User: What chemical problem does a nanobody face at this site on the antibiotic biosynthesis monooxygenase from Litoreibacter?

Target: MTTHTSDGQVAEIVTFRLKDGVSDTDYLALTHPSHAFVSYARGFVTRRLSKGADGTWTDYTIWQSLDDAKAAQADFMAQDFAPAMVGAIDGDTMRMEHQQVLWAPG

Starting binder: QVQLVESGGGLVQPGGSLRLSCAASRSLSDLFFVGWYRQAPGKERESVASHLIGADIIYADSVKGRFTISRDNAKNTVYLQMNSLKPEDTAVYYCTTIYKDSTTTSWGQGTQVTVSS

Computed backbone of the complex, before any changes:
């Protein structure tokens, strides 16, 4: 494993559960328009969406800087596809945090 | 489904202040997101103040320290206090909301802010 310097890079970690009645397949379809939007946003590095055994989803994105992450969030909320994605989330369960990336293998 | 009506725009000199109001036709208690965006002629719409409820308020770098978003739940109204206005703040300002039970974003019709001598 090769350790790389990632000065300034930030992990954006969003965890949530879906509303009752929203299937995994339905939610994945709702996220599809966000793929290009996020990947072309300034400062995008990589993204993973995952689901744990307890039903908690994690949308994990690495940004070049916290400012890039914040700008992308604000622009995301203006997109036509955003309400359908966030509307499927149980809003009381959603948490967002940003963490400094200390290392990442190449 | 939710009506938003912006008001409070107008012509103001550099260094002046305005307070924009956004009256919602529905209680603000179920908000997931509220924001103020602006668009100047020939430019793309940009975020000014963005509040995903439960998270920190995000302000554009160009307005930090000068603009403040707030709410009055009793009046179902969202505000944008704009101080130390500059000519580059000239734009149409839009209020937007996403409610927890909605699959669509609500946008107002906008209010014009013009900052010039």
């Amino acid at each position: 494993m090769t350790t790389h310097t990632s000065d300034g890079q930030v992990a954006e970690i969003v965890t949530f559960r879906l509303k009752d009645g929203v299937s995994d397949t339905d939610y994945l379809a709702l996220t599809h328009p966000s793929h290009a939007f996020v990947s072309y946003a300034r400062g995008f590095v990589t993204r993973r969406l995952s689901k744990g055994a307890d039903g908690t989803w994690t949308d994990y994105t690495i940004w070049q800087s916290l400012d890039d992450a914040k700008a992308a969030q604000a622009d995301f909320m203006a997109q036509d596809f955003a309400p359908a994605m966030v509307g499927a989330i149980d809003g009381d369960t959603m948490r967002m945090e940003h963490q400094q990336v200390l290392w990442a293998p190449g | 489904q939710v009506q938003l009506v912006e008001s409070g725009g107008g012509l103001v000199q550099p260094g002046g202040s305005l307070r924009l109001s956004c009256a919602a036709s529905r209680s603000l208690s179920d908000l997931f997101f509220v924001g103020w965006y602006r668009q100047a002629p020939g430019k793309e719409r940009e975020s000014v103040a963005s509040h995903l409820i439960g998270a920190d308020i995000i302000y554009a770098d160009s307005v930090k320290g000068r603009f403040t978003i707030s709410r009055d739940n009793a009046k179902n109204t969202v505000y944008l206090q704009m101080n130390s206005l500059k000519p580059e703040d000239t734009a149409v300002y839009y209020c937007t909301t996403i409610y927890k039970d909605s699959t669509t974003t609500s946008w107002g019709q906008g209010t014009q802010v013009t900052v010039s001598s």

Expert: The site is largely helical, with some strand and loop. Alanine, glycine and proline lie among methionines and a valine, alongside lysines and aspartates, so a binder has to cover nonpolar surface while accommodating charges and exposed backbone. Every structure and binding outcome here is computed rather than measured. Numbering runs sequentially along each chain, with no antibody scheme.

User: The first trial changes Thr104 to Glu in CDR3. I need a binder at least as good as the baseline, meaning the best design so far. Does this clear that bar?

Expert: No, it is predicted to fall short. Thr104 only grazes the target's Pro83. The variant cannot be placed reliably on the target, so its contacts offer no explanation.

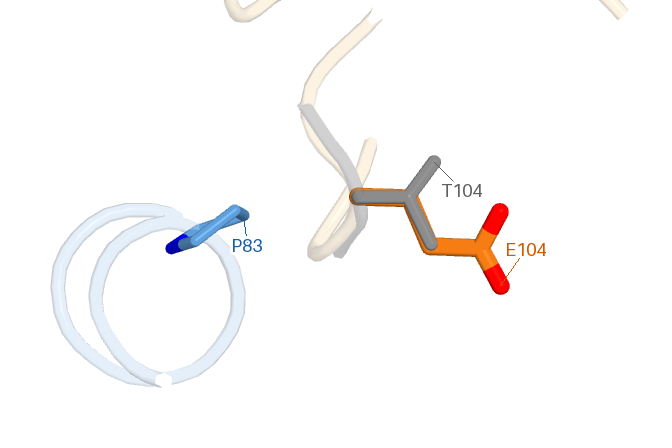
Thr104 to Glu near target Pro83, with the variant laid onto the earlier pose, the old side chain gray, the new one orange and the target blue. Only one of the repeated predictions is pictured each time, with dashes for its possible hydrogen bonds; the text follows the consensus of the predictions, so the two can differ.

User: How does the Thr104 to Trp variant bind compared with the baseline?

Expert: It is predicted to bind more weakly. Tryptophan rests against the target's Pro83, which threonine hardly reaches. Since both an acid and an aromatic lose ground, this position may prefer a small side chain. Thr104 stays.

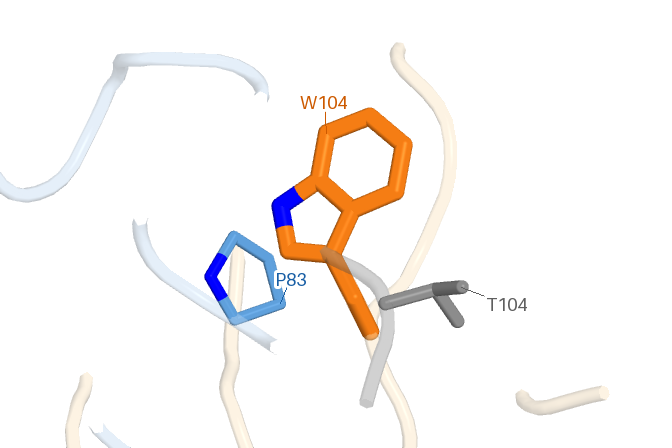
Thr104 to Trp, beside target Pro83.

User: Does Ile57 to Leu, in CDR2, damage binding?

Expert: It doesn't; predicted binding improves, and Leu57 joins the baseline. Neither side chain keeps a steady contact with the target. Elsewhere, binder Phe32 now meets target Ile89, and binder Gly54 forms a backbone-to-backbone hydrogen bond with target Met96. The effect is probably indirect, with the different branching letting CDR2 settle against the target's strand.

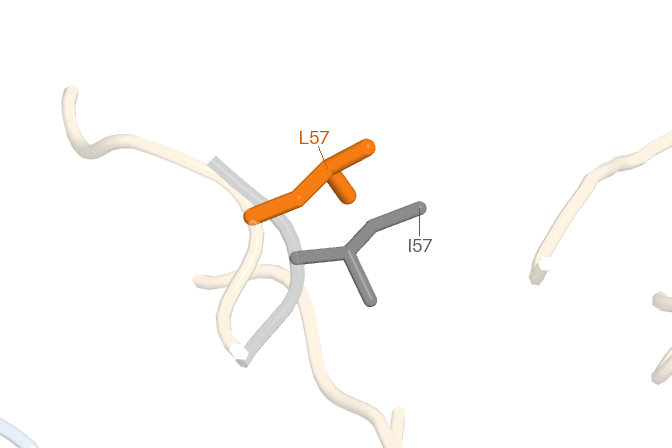
Ile57 to Leu, with no target residue near enough to draw.

User: Does Ile53 to Leu, in the same loop, improve binding?

Expert: Yes, according to the prediction, and the edit is carried forward. Isoleucine only brushes the target's Gly91 and Met94, whereas leucine packs against Gly91. Binder Ile98 also regains its starting contact with target Val86. Glycine has no side chain, and leucine's shape may suit that exposed backbone better.

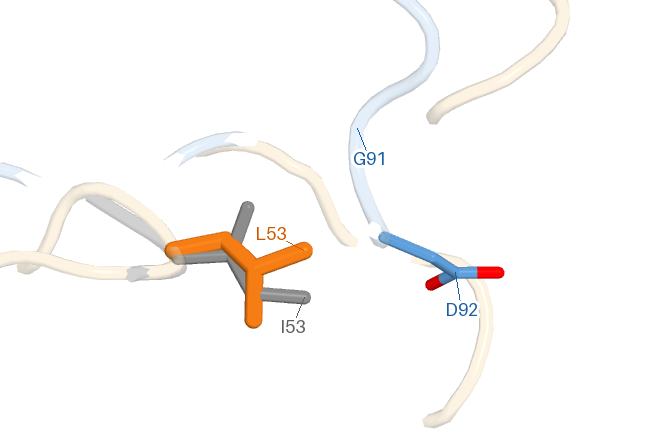
Ile53 to Leu, with target Gly91 and Asp92.

User: Is Ile58 to Met, also in CDR2, at least as good as the baseline?

Expert: No, its predicted binding falls short. Both side chains lie against the target's Lys70 and Gln73, but a salt bridge between binder Lys64 and target Asp67 disappears. Flexible methionine may brace this region less well than branched isoleucine.

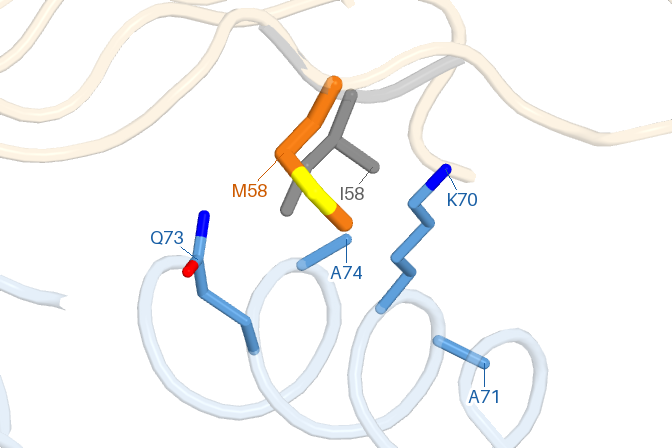
Ile58 to Met, with target Lys70, Ala71, Gln73 and Ala74.

User: Describe how Thr105 to Ser, in CDR3, compares with the baseline.

Expert: It is predicted to bind more tightly, so Ser105 is kept along with both leucines. Serine, like threonine, just skims the target's Pro83. Binder Trp107 recovers its starting contact with target Ala78, while binder Leu53 loses its packing against target Gly91. Removing a methyl group may let CDR3 and the adjoining framework sit more comfortably.

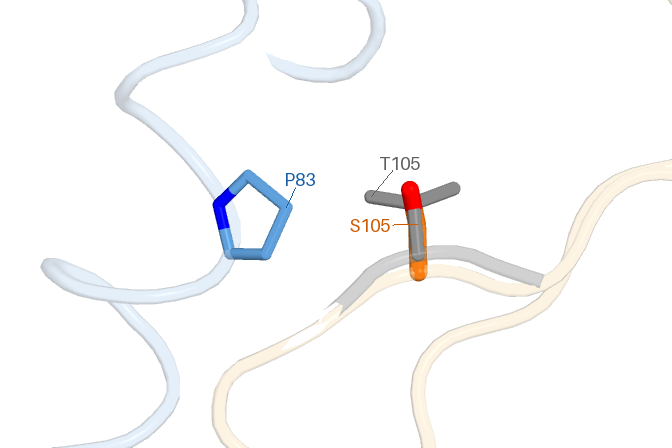
Thr105 to Ser, beside target Pro83.

User: Assess whether Thr103 to Ile, in CDR3, damages binding.

Expert: It does; modelled binding suffers. The backbone hydrogen bond to the target's Ala84 survives, so the contacts don't explain the loss. Isoleucine keeps threonine's branching but lacks its hydroxyl, which suggests that some polarity is useful here.

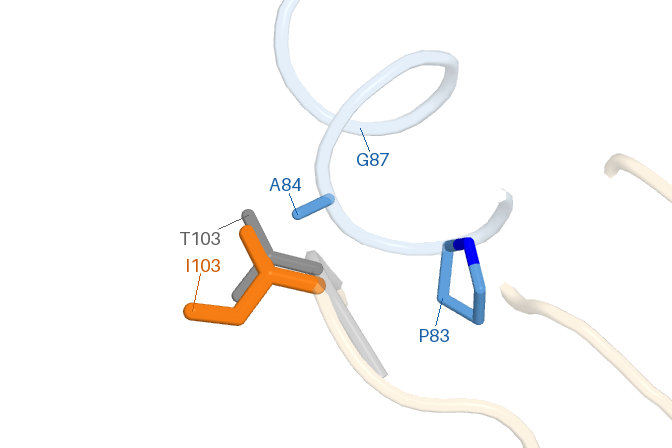
Thr103 to Ile, with target Pro83, Ala84 and Gly87.

User: Does Thr103 to Met improve binding?

Expert: No, it makes predicted binding worse. Methionine trades the backbone bond to target Ala84 for packing against target Lys19, Val86, Ile89 and Gly91. Binder Phe32 loses target Val86 and Gly91, binder Leu52 shifts from target Met77 to Met96, and binder Asp56 gains packing and a salt bridge with target Lys70. The nonpolar side chain seems to compete for Phe32's patch, rearranging the interface at a net cost.

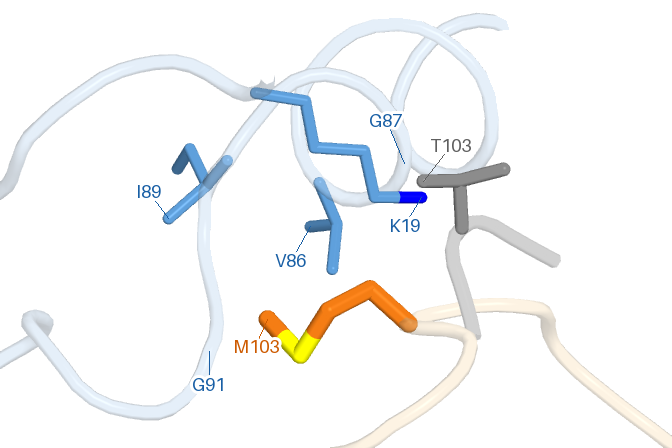
Thr103 to Met, with the old binder laid onto the new pose near target Lys19, Val86, Ile89 and Gly91.

User: I still need to match the baseline. Does Phe32 to Thr, in CDR1, clear that bar?

Expert: Yes, it roughly matches it in the prediction, though without a gain Phe32 stays. The ring covers the target's Val86, Ile89, Gly91 and Met94, while threonine reaches only Val86. Binder Ile98 loses target Val86, but binder Leu53 returns to target Gly91, which may partly compensate. The ring appears less essential than its broad contact suggests.

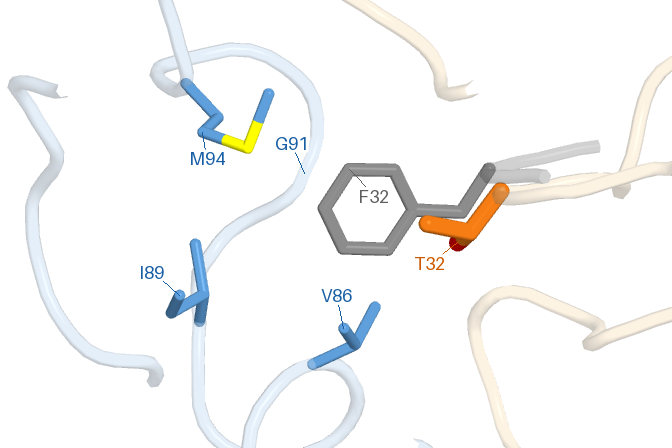
Phe32 to Thr, with target Val86, Ile89, Gly91 and Met94.

User: How does the neighboring edit, Phe33 to Met, compare?

Expert: The variant is predicted to bind far more weakly than the baseline. Either residue packs against the target's Met77, and binder Leu53 even regains target Gly91, so the contacts alone don't account for the drop. Aromatic rings pair well with methionine sulfur, and a flexible chain may be a poor substitute for that flat, rigid face.

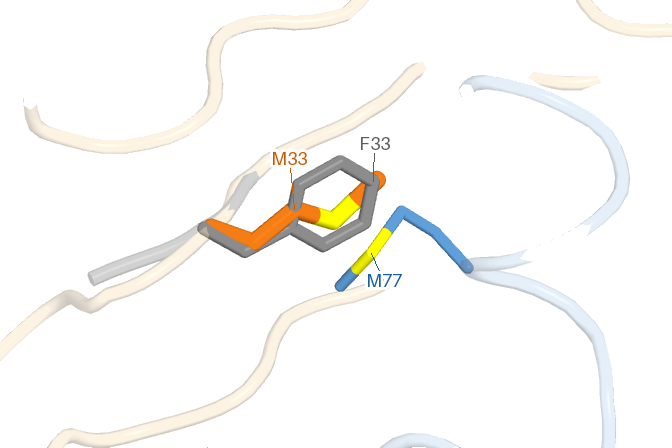
Phe33 to Met, beside target Met77.

User: Does Ile58 to Arg damage binding?

Expert: It does; predicted binding suffers badly. Arginine keeps the packing against the target's Lys70 and Gln73 and adds a hydrogen bond to Gln73, but it also brings positive charge near that lysine. Together with the methionine trial, this suggests that a compact, branched side chain suits the spot better than a long, flexible one.

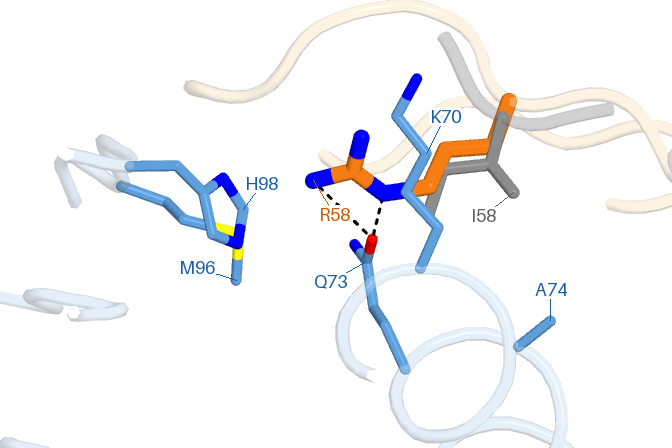
Ile58 to Arg, with target residues including Lys70 and Gln73.

User: Does Leu52 to Phe, in CDR2, improve binding?

Expert: No, computed binding is much worse. Leucine sits against the target's Met77 and Met94, and phenylalanine extends that to Val86 and Met96. However, the backbone hydrogen bond between binder Gly54 and target Met96 is lost. The larger ring plausibly wedges the loop away from the strand.

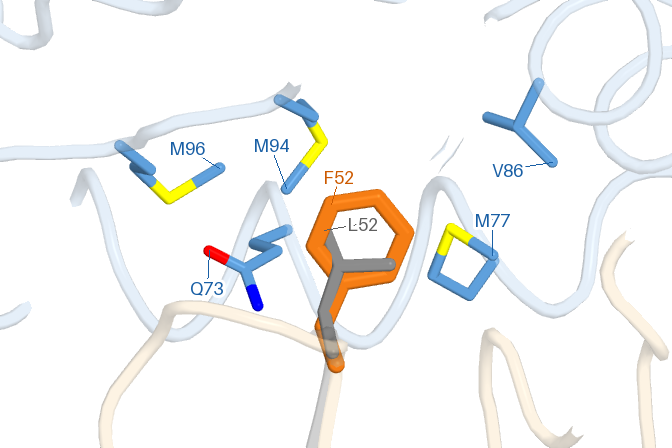
Leu52 to Phe, with target Gln73, Met77, Val86, Met94 and Met96.

User: Does Ser102 to Lys, in CDR3, at least equal the baseline?

Expert: No, it is expected to fall short. Serine lightly touches the target's Lys19, Pro83 and Gly87. Lysine keeps only the faint contacts with Pro83 and Gly87, while binder Leu53 regains target Gly91. Repulsion from target Lys19 is possible, but such slight contacts settle little.

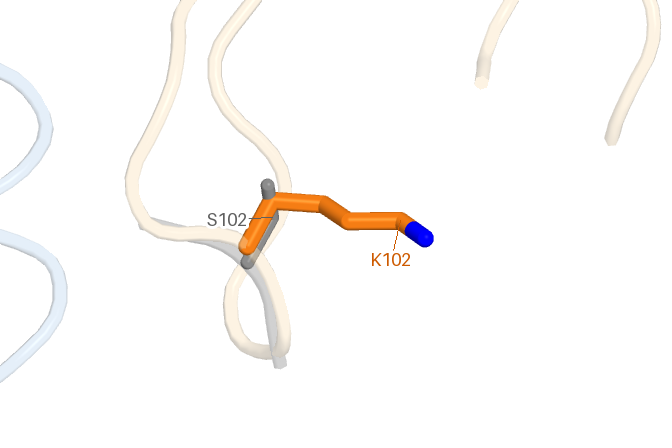
Ser102 to Lys, with no target residue close enough to show.

User: Describe how the Ser105 to Gln variant binds relative to the baseline.

Expert: Far more weakly, the prediction says. Glutamine presses against the target's Pro83, which serine only skims. Meanwhile binder Leu52 loses target Met77, binder Ile98 loses target Val86, and binder Thr103 loses its backbone bond to target Ala84. The longer side chain seems to prop the surfaces apart.

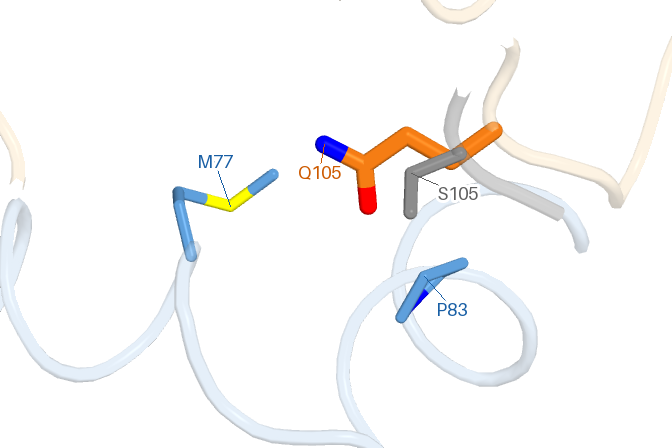
Ser105 to Gln, with target Met77 and Pro83.

User: Assess whether Thr103 to Ser harms binding.

Expert: It doesn't; predicted binding is about the same, and the baseline keeps Thr103. Serine preserves both the hydroxyl and the backbone bond to the target's Ala84, so threonine's methyl group appears to contribute little.

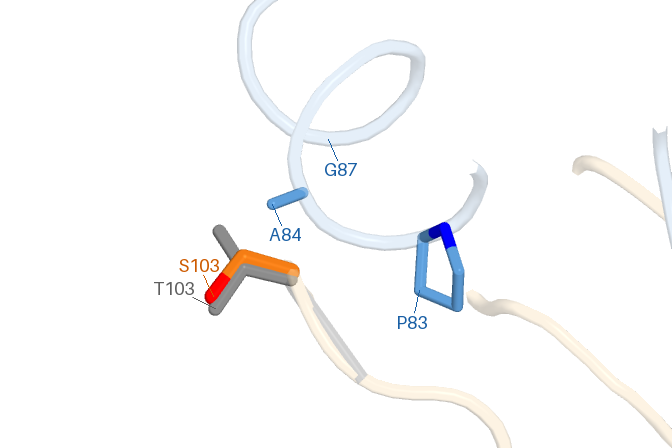
Thr103 to Ser, with target Pro83, Ala84 and Gly87.

User: Does Phe32 to Tyr improve binding?

Expert: No, it weakens modelled binding. Tyrosine holds on to the target's Val86 and Gly91 but gives up Ile89 and Met94, and binder Ile98 loses target Val86. Threonine sheds those contacts too without a penalty, so the likelier problem is fitting an extra hydroxyl at the tip of a large ring into a nonpolar patch.

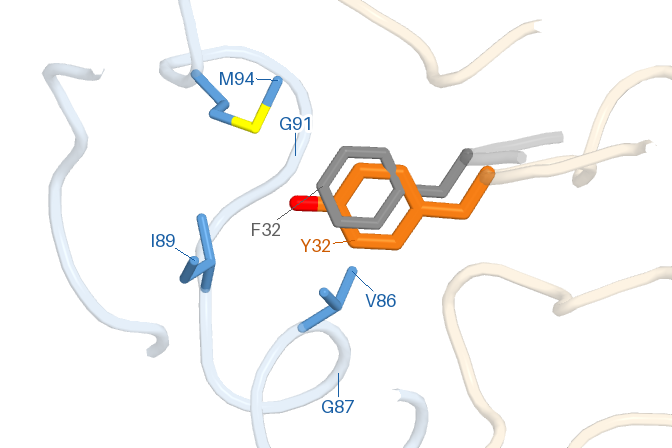
Phe32 to Tyr, with target Val86, Gly87, Ile89, Gly91 and Met94.

User: With the baseline as the bar, does Thr103 to Tyr clear it?

Expert: Yes, it is predicted to roughly match it, and Thr103 remains. Tyrosine keeps the backbone bond to the target's Ala84 and adds packing against Ala84, Gly87 and Ala88, for no clear gain. Threonine, serine and tyrosine all carry a hydroxyl that isoleucine and methionine lack, so polarity may matter more here than size.

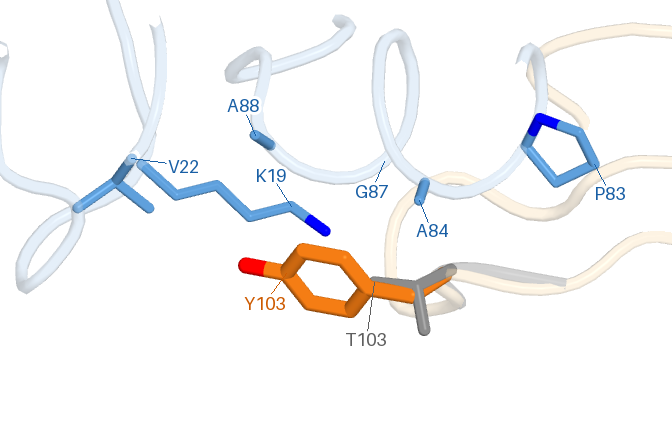
Thr103 to Tyr, with target residues including Ala84, Gly87 and Ala88.

User: How does the Ser105 to Met variant bind compared with the baseline?

Expert: It is predicted to bind much more weakly. Methionine turns a glancing contact with the target's Pro83 into full packing, but binder Tyr37 loses its hydrogen bond to the backbone of target Ala74, and binder Leu52 leaves target Met77. Binder Asp61 moves away from the like charge of target Asp67, which evidently does not compensate. As with glutamine, bulk here seems to disturb distant contacts.

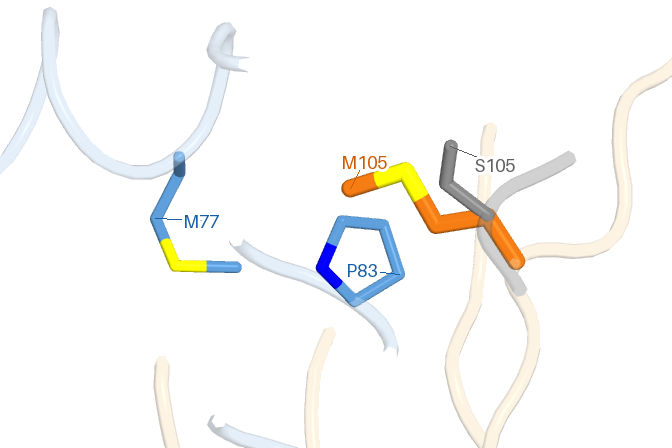
Ser105 to Met, with target Met77 and Pro83.

User: Which design comes out best overall?

Expert: The one carrying Ile57 to Leu, Ile53 to Leu and Thr105 to Ser. It is predicted to bind far better than the starting design, and its interface is modelled with confidence.

Final binder: QVQLVESGGGLVQPGGSLRLSCAASRSLSDLFFVGWYRQAPGKERESVASHLLGADLIYADSVKGRFTISRDNAKNTVYLQMNSLKPEDTAVYYCTTIYKDSTTSSWGQGTQVTVSS

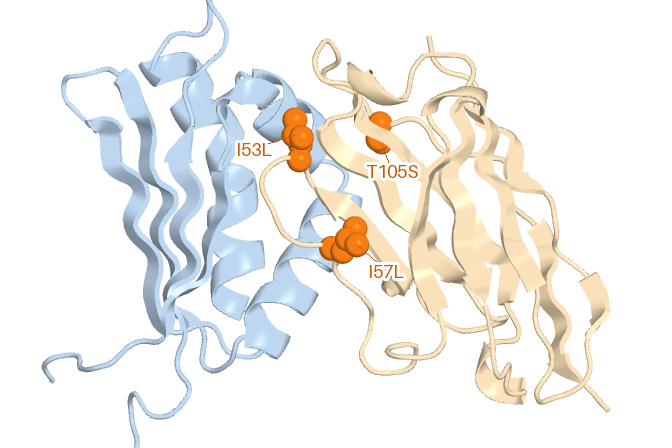
The final complex, with the target pale blue, the binder pale orange and the side chains that differ from the start as orange spheres.

User: What does this target want from a binder?

Expert: The predictions favor closely fitted nonpolar side chains: aromatic Phe33 on target Met77, medium-sized Leu52 on target Met77 and Met94, and branched Ile58 against target Lys70 and Gln73. Binder position 32 accepts phenylalanine or threonine beside target Val86. Leucine is preferred to isoleucine at binder positions 53 and 57, perhaps for loop shape. In CDR3, they favor small residues at 102 and 104, serine at 105, and a hydroxyl-bearing residue at 103.

Hydrogen bonds tie binder Tyr37, Gly54 and Thr103 to the target backbone at Ala74, Met96 and Ala84, respectively. Binder Ile98 covers target Pro83 and Val86, binder Trp107 covers target Ala78, and binder Lys100 makes a backbone hydrogen bond to target Lys19 and a salt bridge with target Asp92, though no trial varies these three residues.

The predictions weigh most heavily against long side chains at binder position 105, methionine at 33, phenylalanine at 52 and arginine at 58, and they also disfavor tyrosine at 32. They favor small adjustments of shape that preserve the backbone hydrogen bonds over bulk that adds local contact.